# Designing a nanobody against a TonB C-terminal domain-containing protein

The target is a TonB C-terminal domain-containing protein from Brevundimonas.

Target sequence: MAALGAQVTPNWNLNCDMPGMDDLVIRVTVRLSADGQIIGTPRLQDTRNDPTWRAASEAMLRALRATSPFTVPDGFQAQEVPFRFETKRQCGNR

Starting nanobody binder, numbered sequentially along its chain: DVQLVESGGGLVQPGGSLRLSCAASGDTSGLGGMGWYRQAPGKQRELVATITINGRTNYADSVKGRFTISRDNAKNTVYLQMNSLRPEDTAVYYCNATAWDSSYYVYAYWGQGTLVTVSS

Here is the predicted structure of the unmutated complex.
Amino acid sequence: MAALGAQVTPNWNLNCDMPGMDDLVIRVTVRLSADGQIIGTPRLQDTRNDPTWRAASEAMLRALRATSPFTVPDGFQAQEVPFRFETKRQCGNR
Amino acid sequence: DVQLVESGGGLVQPGGSLRLSCAASGDTSGLGGMGWYRQAPGKQRELVATITINGRTNYADSVKGRFTISRDNAKNTVYLQMNSLRPEDTAVYYCNATAWDSSYYVYAYWGQGTLVTVSS
């Protein structure tokens, strides 16, 4: 089974030329149903107001929409899933 | 608001086929993933199949190889082609969809259900 976060990152489109875009961590908590559907509103943590952070976090919310419903393992229980996404990895790291 | 209307249920003999449809109408601008669930008498509602806005599908093990989910994004409609039906497929089938508003609040919508009976 692939990690849940790995289902999201193919849909996370960043402008890696923005200042500081290679040095952000986006933390978002998502409540998933037993069947992998997003319930309620994804909750961004440690929010900032600078344009680069807002661009990365809005792209993450769009990625979550494109990913839902997630593929979840057998016996998955409805739960909150804290995700941590690094822009460094997304912007072409090895 | 999104309204979901299912059709295509009915009585069929084992080994038969049915095609379910579910059309979404209303404010469909934020429509996301869609899917089918079913509930047999005395059992919990269970996932049958899902499809994302990009076409990625997922199926319950009990229906893999027999059921096919597809969607027509231009018509906001999801389909379930059910082949090789068995008595244990007898259930009310529910269409499900999520829709996202401009603030990324997620709303879940359910149809009223369509009965599929597989019986000799």

Every structure and binding outcome here comes from computation, not measurement.

## CDR3 and CDR2

Problem: Binder Tyr105, in CDR3, only grazes target Thr41. True or false: Tyr105Lys would boost predicted affinity.

Solution: True, predicted affinity rises sharply. Lys105 merely brushes target Gly40 and Thr41, so the contacts do not explain the gain. This design becomes the template, the best so far, on which further swaps are made.

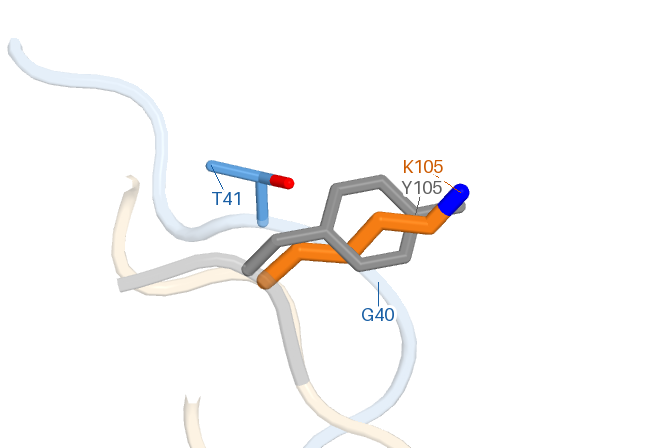
Tyr105Lys beside target Gly40 and Thr41, with the old side chain gray, the new one orange and target residues blue. Each close-up shows one of several predicted models, with close polar atoms joined by dashes; the description keeps to bonds found in a majority of the models.

Problem: Binder Ile53, in CDR2, rests against target Arg65. Suppose Ile53Leu were introduced. What would happen to binding?

Solution: Little change is predicted, and the template stays. Leu53 makes only light contact with target Arg65 and Ala66. Both side chains are hydrophobic and equal in size, and their different branching seems to matter little.

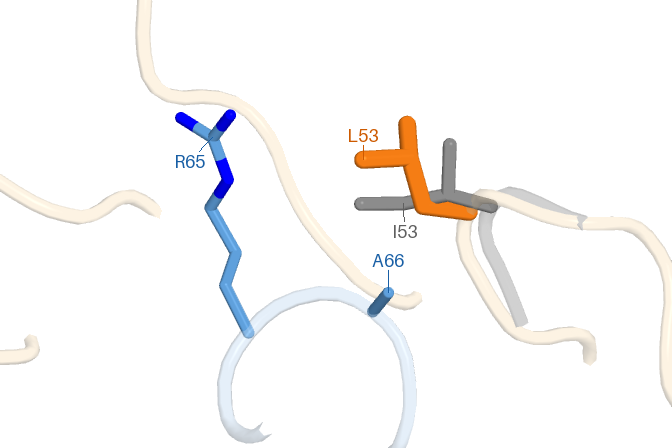
Ile53Leu with target Arg65 and Ala66.

Problem: Binder Tyr104, in CDR3, leans on Leu61 in a target helix. True or false: relative to the template, Tyr104Gly would favor binding.

Solution: False; it is predicted to disfavor binding, so Tyr104 stays. Gly104 just skims target Gly40, Thr41 and Pro42. Binder Leu31 gains a backbone hydrogen bond to target Arg65, but this apparently cannot make up for the ring that covered Leu61.

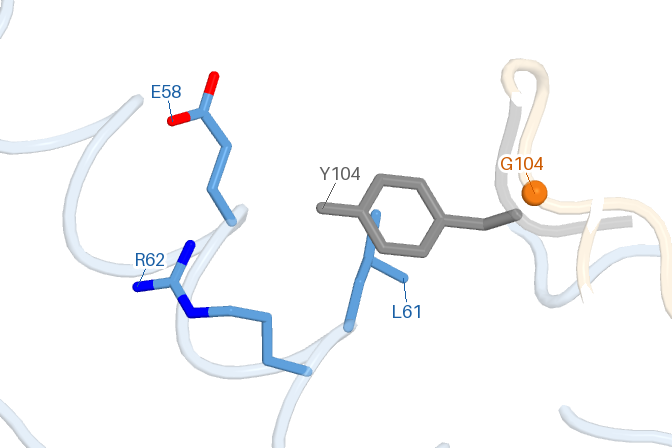
Tyr104Gly with target Glu58, Leu61 and Arg62.

Problem: Binder Thr52, in CDR2, lightly touches target Ala66, Thr67, Ser68 and Pro69, where a helix runs into a loop. True or false: Thr52Arg would raise affinity.

Solution: False; predicted affinity falls steeply, and the swap is dropped. The complex can no longer be modelled reliably. A long, charged side chain probably fits poorly so close to the target's backbone.

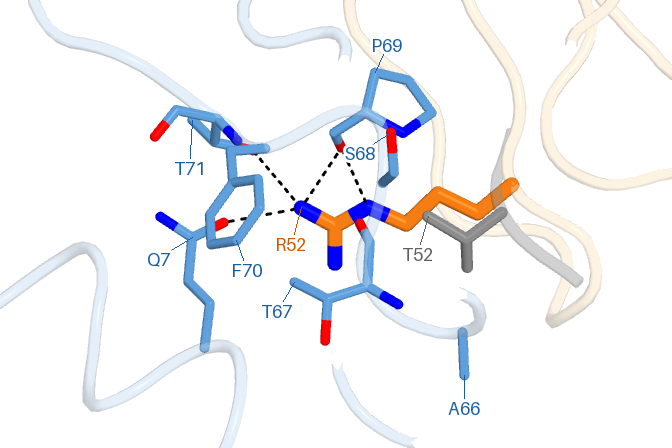
Thr52Arg with target Gln7, Ala66, Thr67, Ser68, Pro69, Phe70 and Thr71.

## Residues facing the target helix

Problem: Binder Gly30, in CDR1, grazes target Arg65, while binder Thr52 skims the stretch from Ala66 to Pro69. What would Gly30Glu + Thr52Asp do to binding?

Solution: It is predicted to weaken greatly, and the template stands. No dependable binding arrangement emerges. Aspartate could be repelled by backbone carbonyl oxygens at the helix end, but either swap might be responsible.

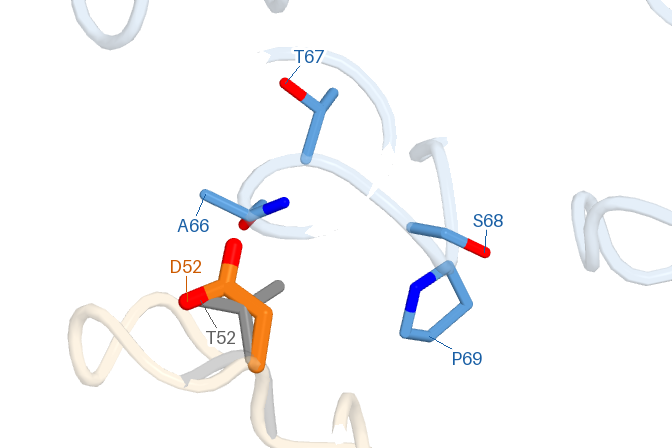
Thr52Asp, laid onto the earlier design's pose, with target Ala66, Thr67, Ser68 and Pro69.

Problem: Binder Trp100, in CDR3, nestles against target Ile38, Pro42, Leu64 and Arg65. True or false: Trp100Lys would favor binding over the template.

Solution: False; the prediction is far poorer, so Trp100 remains. The binder's placement becomes uncertain. Lysine likely cannot cover this largely hydrophobic patch as the broad indole ring does, and it would bring a positive charge near target Arg65.

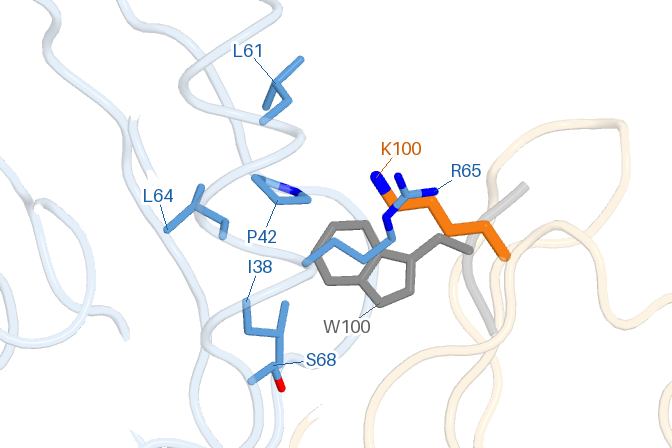
Trp100Lys, laid onto the earlier design's pose, with target Ile38, Pro42, Leu61, Leu64, Arg65 and Ser68.

Problem: Binder Ile53 lies against target Arg65, and binder Lys105 brushes target Gly40 and Thr41. True or false: Ile53His + Lys105Arg would improve affinity.

Solution: False; predicted affinity drops heavily, and neither swap is kept. There is no trustworthy model of the complex. Histidine puts a polar ring in place of an aliphatic contact, and arginine keeps the charge but adds bulk. Their effects cannot be separated.

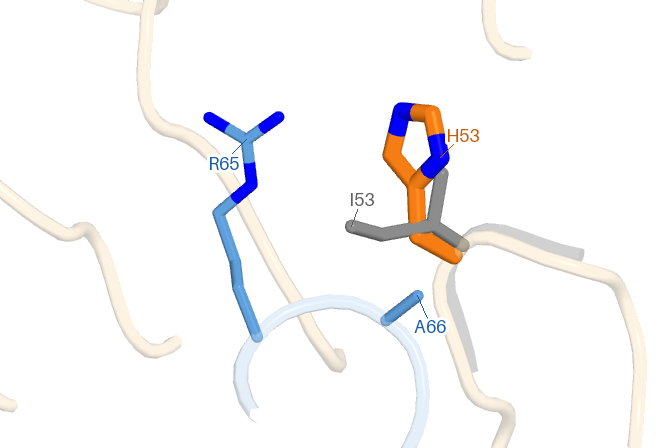
Ile53His with target Arg65 and Ala66.

## CDR2 and its neighbors

Problem: Binder Thr50, in CDR2, sits against target Pro69, and binder Thr52 lightly meets Ala66 through Pro69. Suppose Thr50Ser + Thr52Asn were introduced. How would binding respond?

Solution: It is predicted to improve, and this design becomes the template. Ser50 now only grazes Pro69, while Asn52 hydrogen-bonds to the backbone of target Ala66 and Thr67. Elsewhere, binder Leu47 gains packing against target Asp35, and binder Asn58 both packs against and hydrogen-bonds to target Thr71.

Asparagine's neutral amide can donate hydrogen bonds to carbonyls, which the similarly sized aspartate normally cannot. That plausibly suits a helix end, although the credit belongs to the pair of swaps.

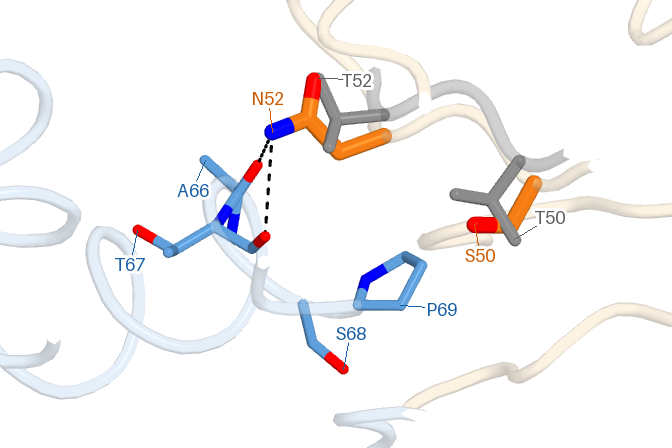
Thr50Ser + Thr52Asn with target Ala66, Thr67, Ser68 and Pro69.

Problem: Binder Gly30 grazes target Arg65, and binder Ile53 now rests on both Arg65 and Ala66. True or false: relative to the template, Gly30Val + Ile53Leu would favor binding.

Solution: False; predicted binding is about the same, and the template holds. Val30 finds no lasting contact, while Leu53 keeps both of isoleucine's partners. Binder Arg56 loses a hydrogen bond to target Gln7, at little apparent cost.

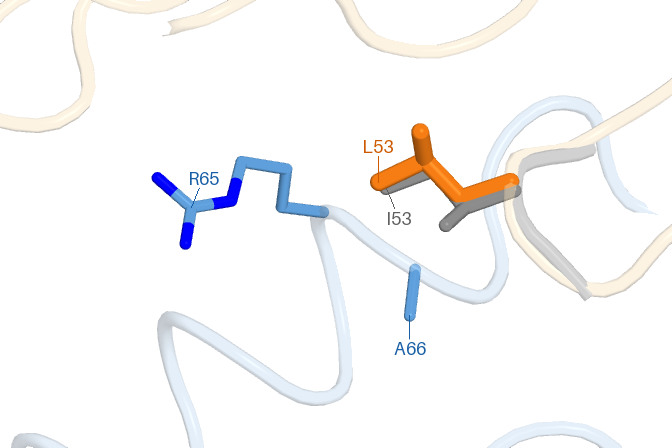
Ile53Leu with target Arg65 and Ala66.

Problem: Binder Asn54, in CDR2, hydrogen-bonds to target Asn11. True or false: Asn54Val would boost affinity.

Solution: True, predicted affinity goes up, and Val54 joins the template. Valine gives up the hydrogen bond and only brushes target Asn11 and Ala66, but binder Asn52 gains packing against target Thr67. A compact, nonpolar neighbor may let Asn52 settle closer, and the lost bond may have been worth little in competition with water.

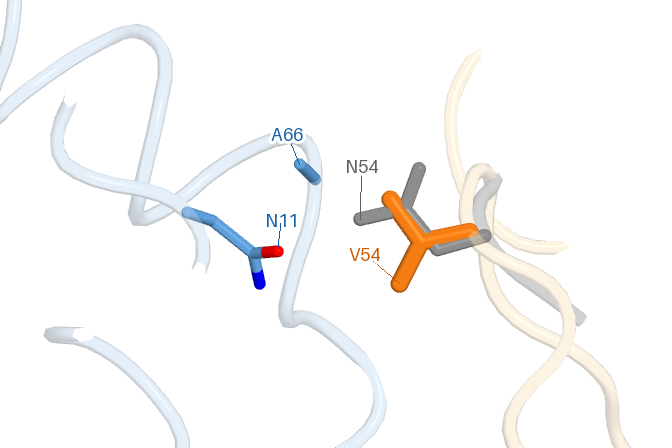
Asn54Val with target Asn11 and Ala66.

Problem: Binder Val54 brushes target Asn11 and Ala66, and binder Tyr104 lies across target Leu61 and Arg62. What would Val54Phe + Tyr104Phe do to binding?

Solution: It is predicted to weaken sharply, so both swaps are discarded. Phe54 presses against Asn11 and Ala66, and Phe104 keeps tyrosine's partners. However, binder Asn52 loses its packing against target Ala66 and Thr67, and binder Val106 loses its backbone-to-backbone hydrogen bond with target Gly40.

The larger residue at 54 may lever the binder out of place, though removing the hydroxyl at 104 could also contribute.

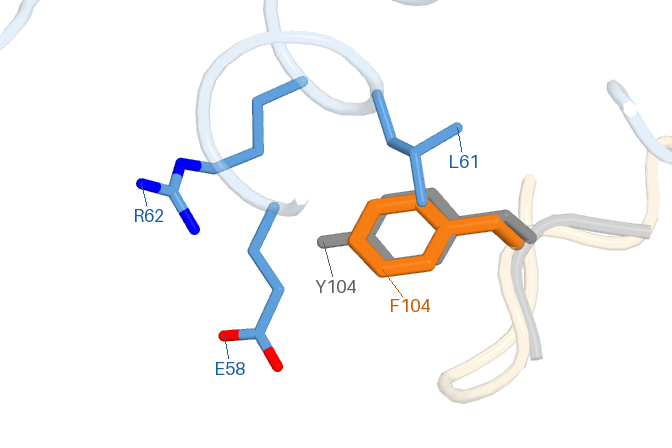
Tyr104Phe with target Glu58, Leu61 and Arg62.

Problem: Binder Leu31, in CDR1, has no consistent target contact, and binder Ile53 rests on target Ala66. True or false: Leu31Ile + Ile53Leu would favor binding over the template.

Solution: False; predicted binding is essentially unaffected, and the template is unchanged. Ile31 also stays clear of the target, while Leu53 packs against Arg65 as well as Ala66. Position 53 again seems to accept either aliphatic residue.

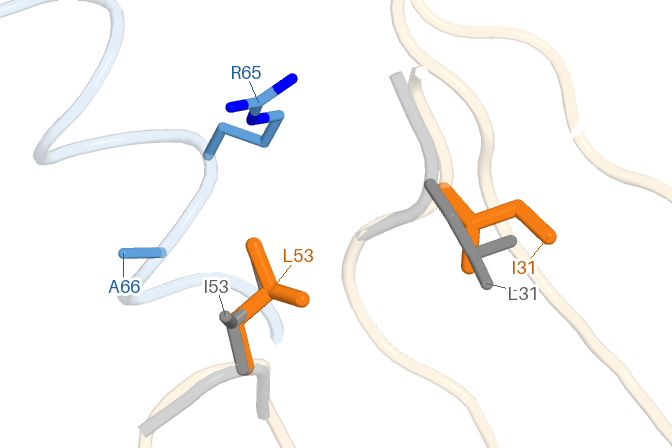
Leu31Ile + Ile53Leu with target Arg65 and Ala66.

Problem: Binder Asn52 packs against target Ala66 and Thr67 and hydrogen-bonds to their backbone. True or false: Asn52Phe would increase affinity.

Solution: False; predicted affinity falls a long way, and Asn52 stays. The modelling yields no reliable complex. Phenylalanine cannot supply those hydrogen bonds and probably crowds the site. Taken with the arginine and aspartate designs, this suggests a preference for a small, neutral, polar side chain.

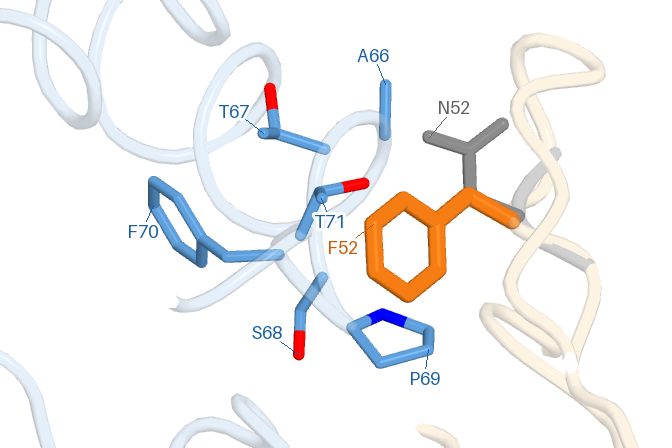
Asn52Phe, laid onto the earlier design's pose, with target Ala66, Thr67, Ser68, Pro69, Phe70 and Thr71.

## Around the three binding loops

Problem: Binder Tyr107, in CDR3, makes no regular contact with the target. Suppose Tyr107Lys were introduced. What would happen to binding?

Solution: Hardly any change is predicted, and the swap is not adopted. Lys107 has no steady partner either, which probably explains why such different chemistry is tolerated. Binder Tyr104 loses its packing against target Arg62 without an evident penalty.

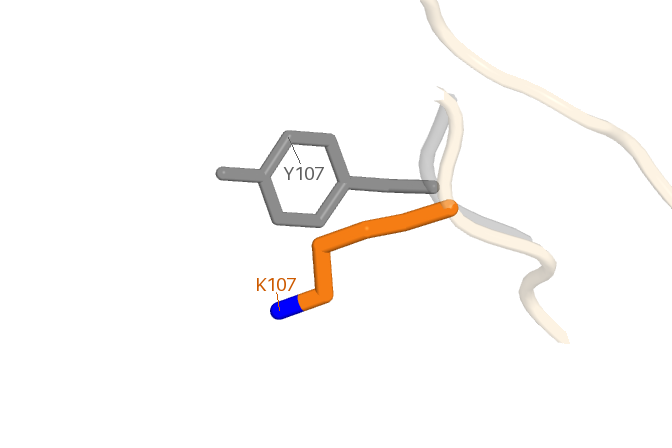
Tyr107Lys, with no target residue close enough to be drawn.

Problem: Neither binder Leu31 nor binder Ala108, in CDR3, consistently touches the target. True or false: relative to the template, Leu31Ile + Ala108Ser would favor binding.

Solution: False; predicted binding barely moves, and the template remains. Neither new residue engages the target steadily. These conservative swaps likely leave the loops much as they were.

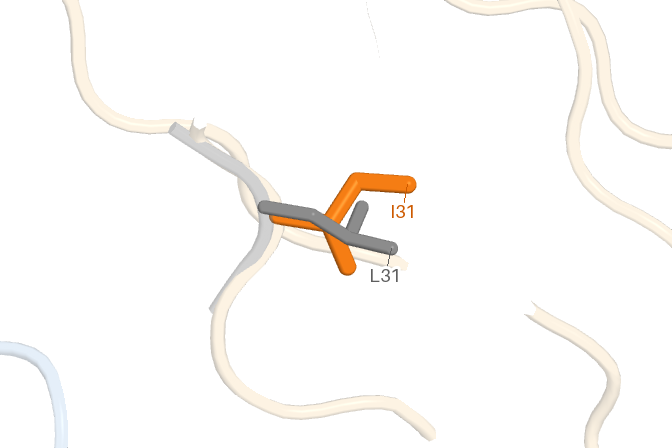
Leu31Ile, with no target residue close enough to be drawn.

Problem: Binder Arg56, in CDR2, lightly touches target Gln7 and Thr71. True or false: Arg56His would boost affinity.

Solution: False; predicted affinity stays level, and Arg56 is retained. His56 holds no lasting contact. In the starting design, Arg56 hydrogen-bonds to target Thr71 and the backbone of Thr67 and Pro69, but those bonds are absent from the template, so there is probably little to lose.

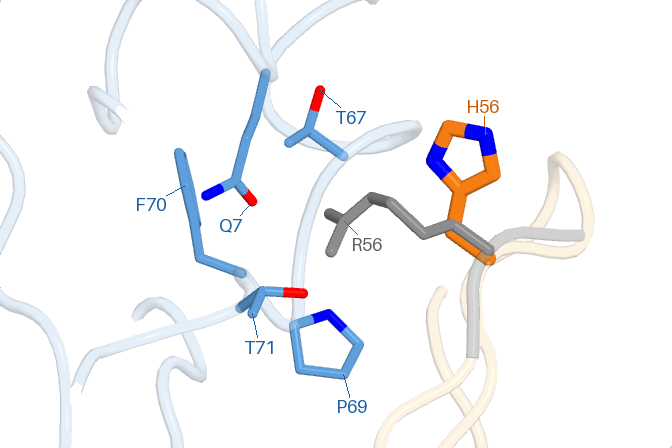
Arg56His with target Gln7, Thr67, Pro69, Phe70 and Thr71.

## What this target wants from a binder

The best design carries Thr50Ser + Thr52Asn + Asn54Val + Tyr105Lys. It is predicted to bind far better than the starting nanobody, and its interface is modelled with confidence.

Final sequence: DVQLVESGGGLVQPGGSLRLSCAASGDTSGLGGMGWYRQAPGKQRELVASINIVGRTNYADSVKGRFTISRDNAKNTVYLQMNSLRPEDTAVYYCNATAWDSSYKVYAYWGQGTLVTVSS

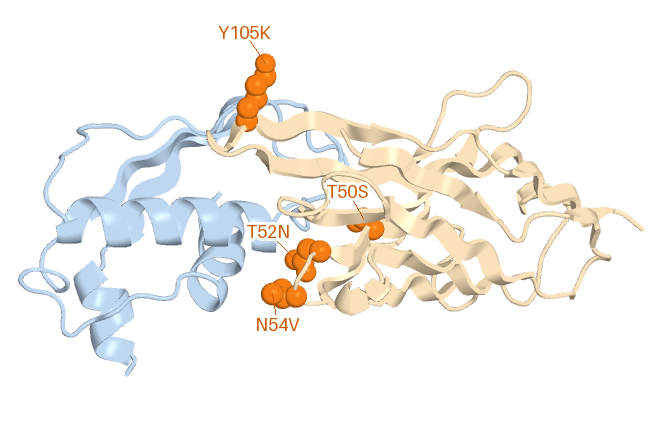
The whole final complex, with the target pale blue, the binder pale orange and side chains that differ from the start as orange spheres.

In CDR3, the predictions favor large aromatic side chains: binder Trp100 on target Ile38, Pro42, Leu64 and Arg65, and binder Tyr104 on target Leu61 and Arg62. Binder Val106 packs against target Ile38 and Gly40 and bonds to the Gly40 backbone. Lysine is strongly preferred to tyrosine at 105, for reasons the contacts leave open.

In CDR2, they favor a small, neutral hydrogen-bond donor, Asn52, against target Ala66 and Thr67, introduced together with Ser50. Position 53 takes isoleucine or leucine, and 54 suits compact valine.

Other modelled contacts are not tested by swaps. Binder Tyr37 hydrogen-bonds to target Asp35 and Gln37, binder Leu47 packs against Asp35, and binder Asn58 and Asn96 hydrogen-bond to Thr71 and Gln37, respectively. Binder Asp61 remains near the like-charged target Asp74.

The predictions argue against bulk or charge at 52, lysine at 100 and glycine at 104. They also disfavor Ile53His + Lys105Arg and Val54Phe + Tyr104Phe as pairs. The swaps tried at 31, 56, 107 and 108, where contact is faint or absent, offer no predicted gain.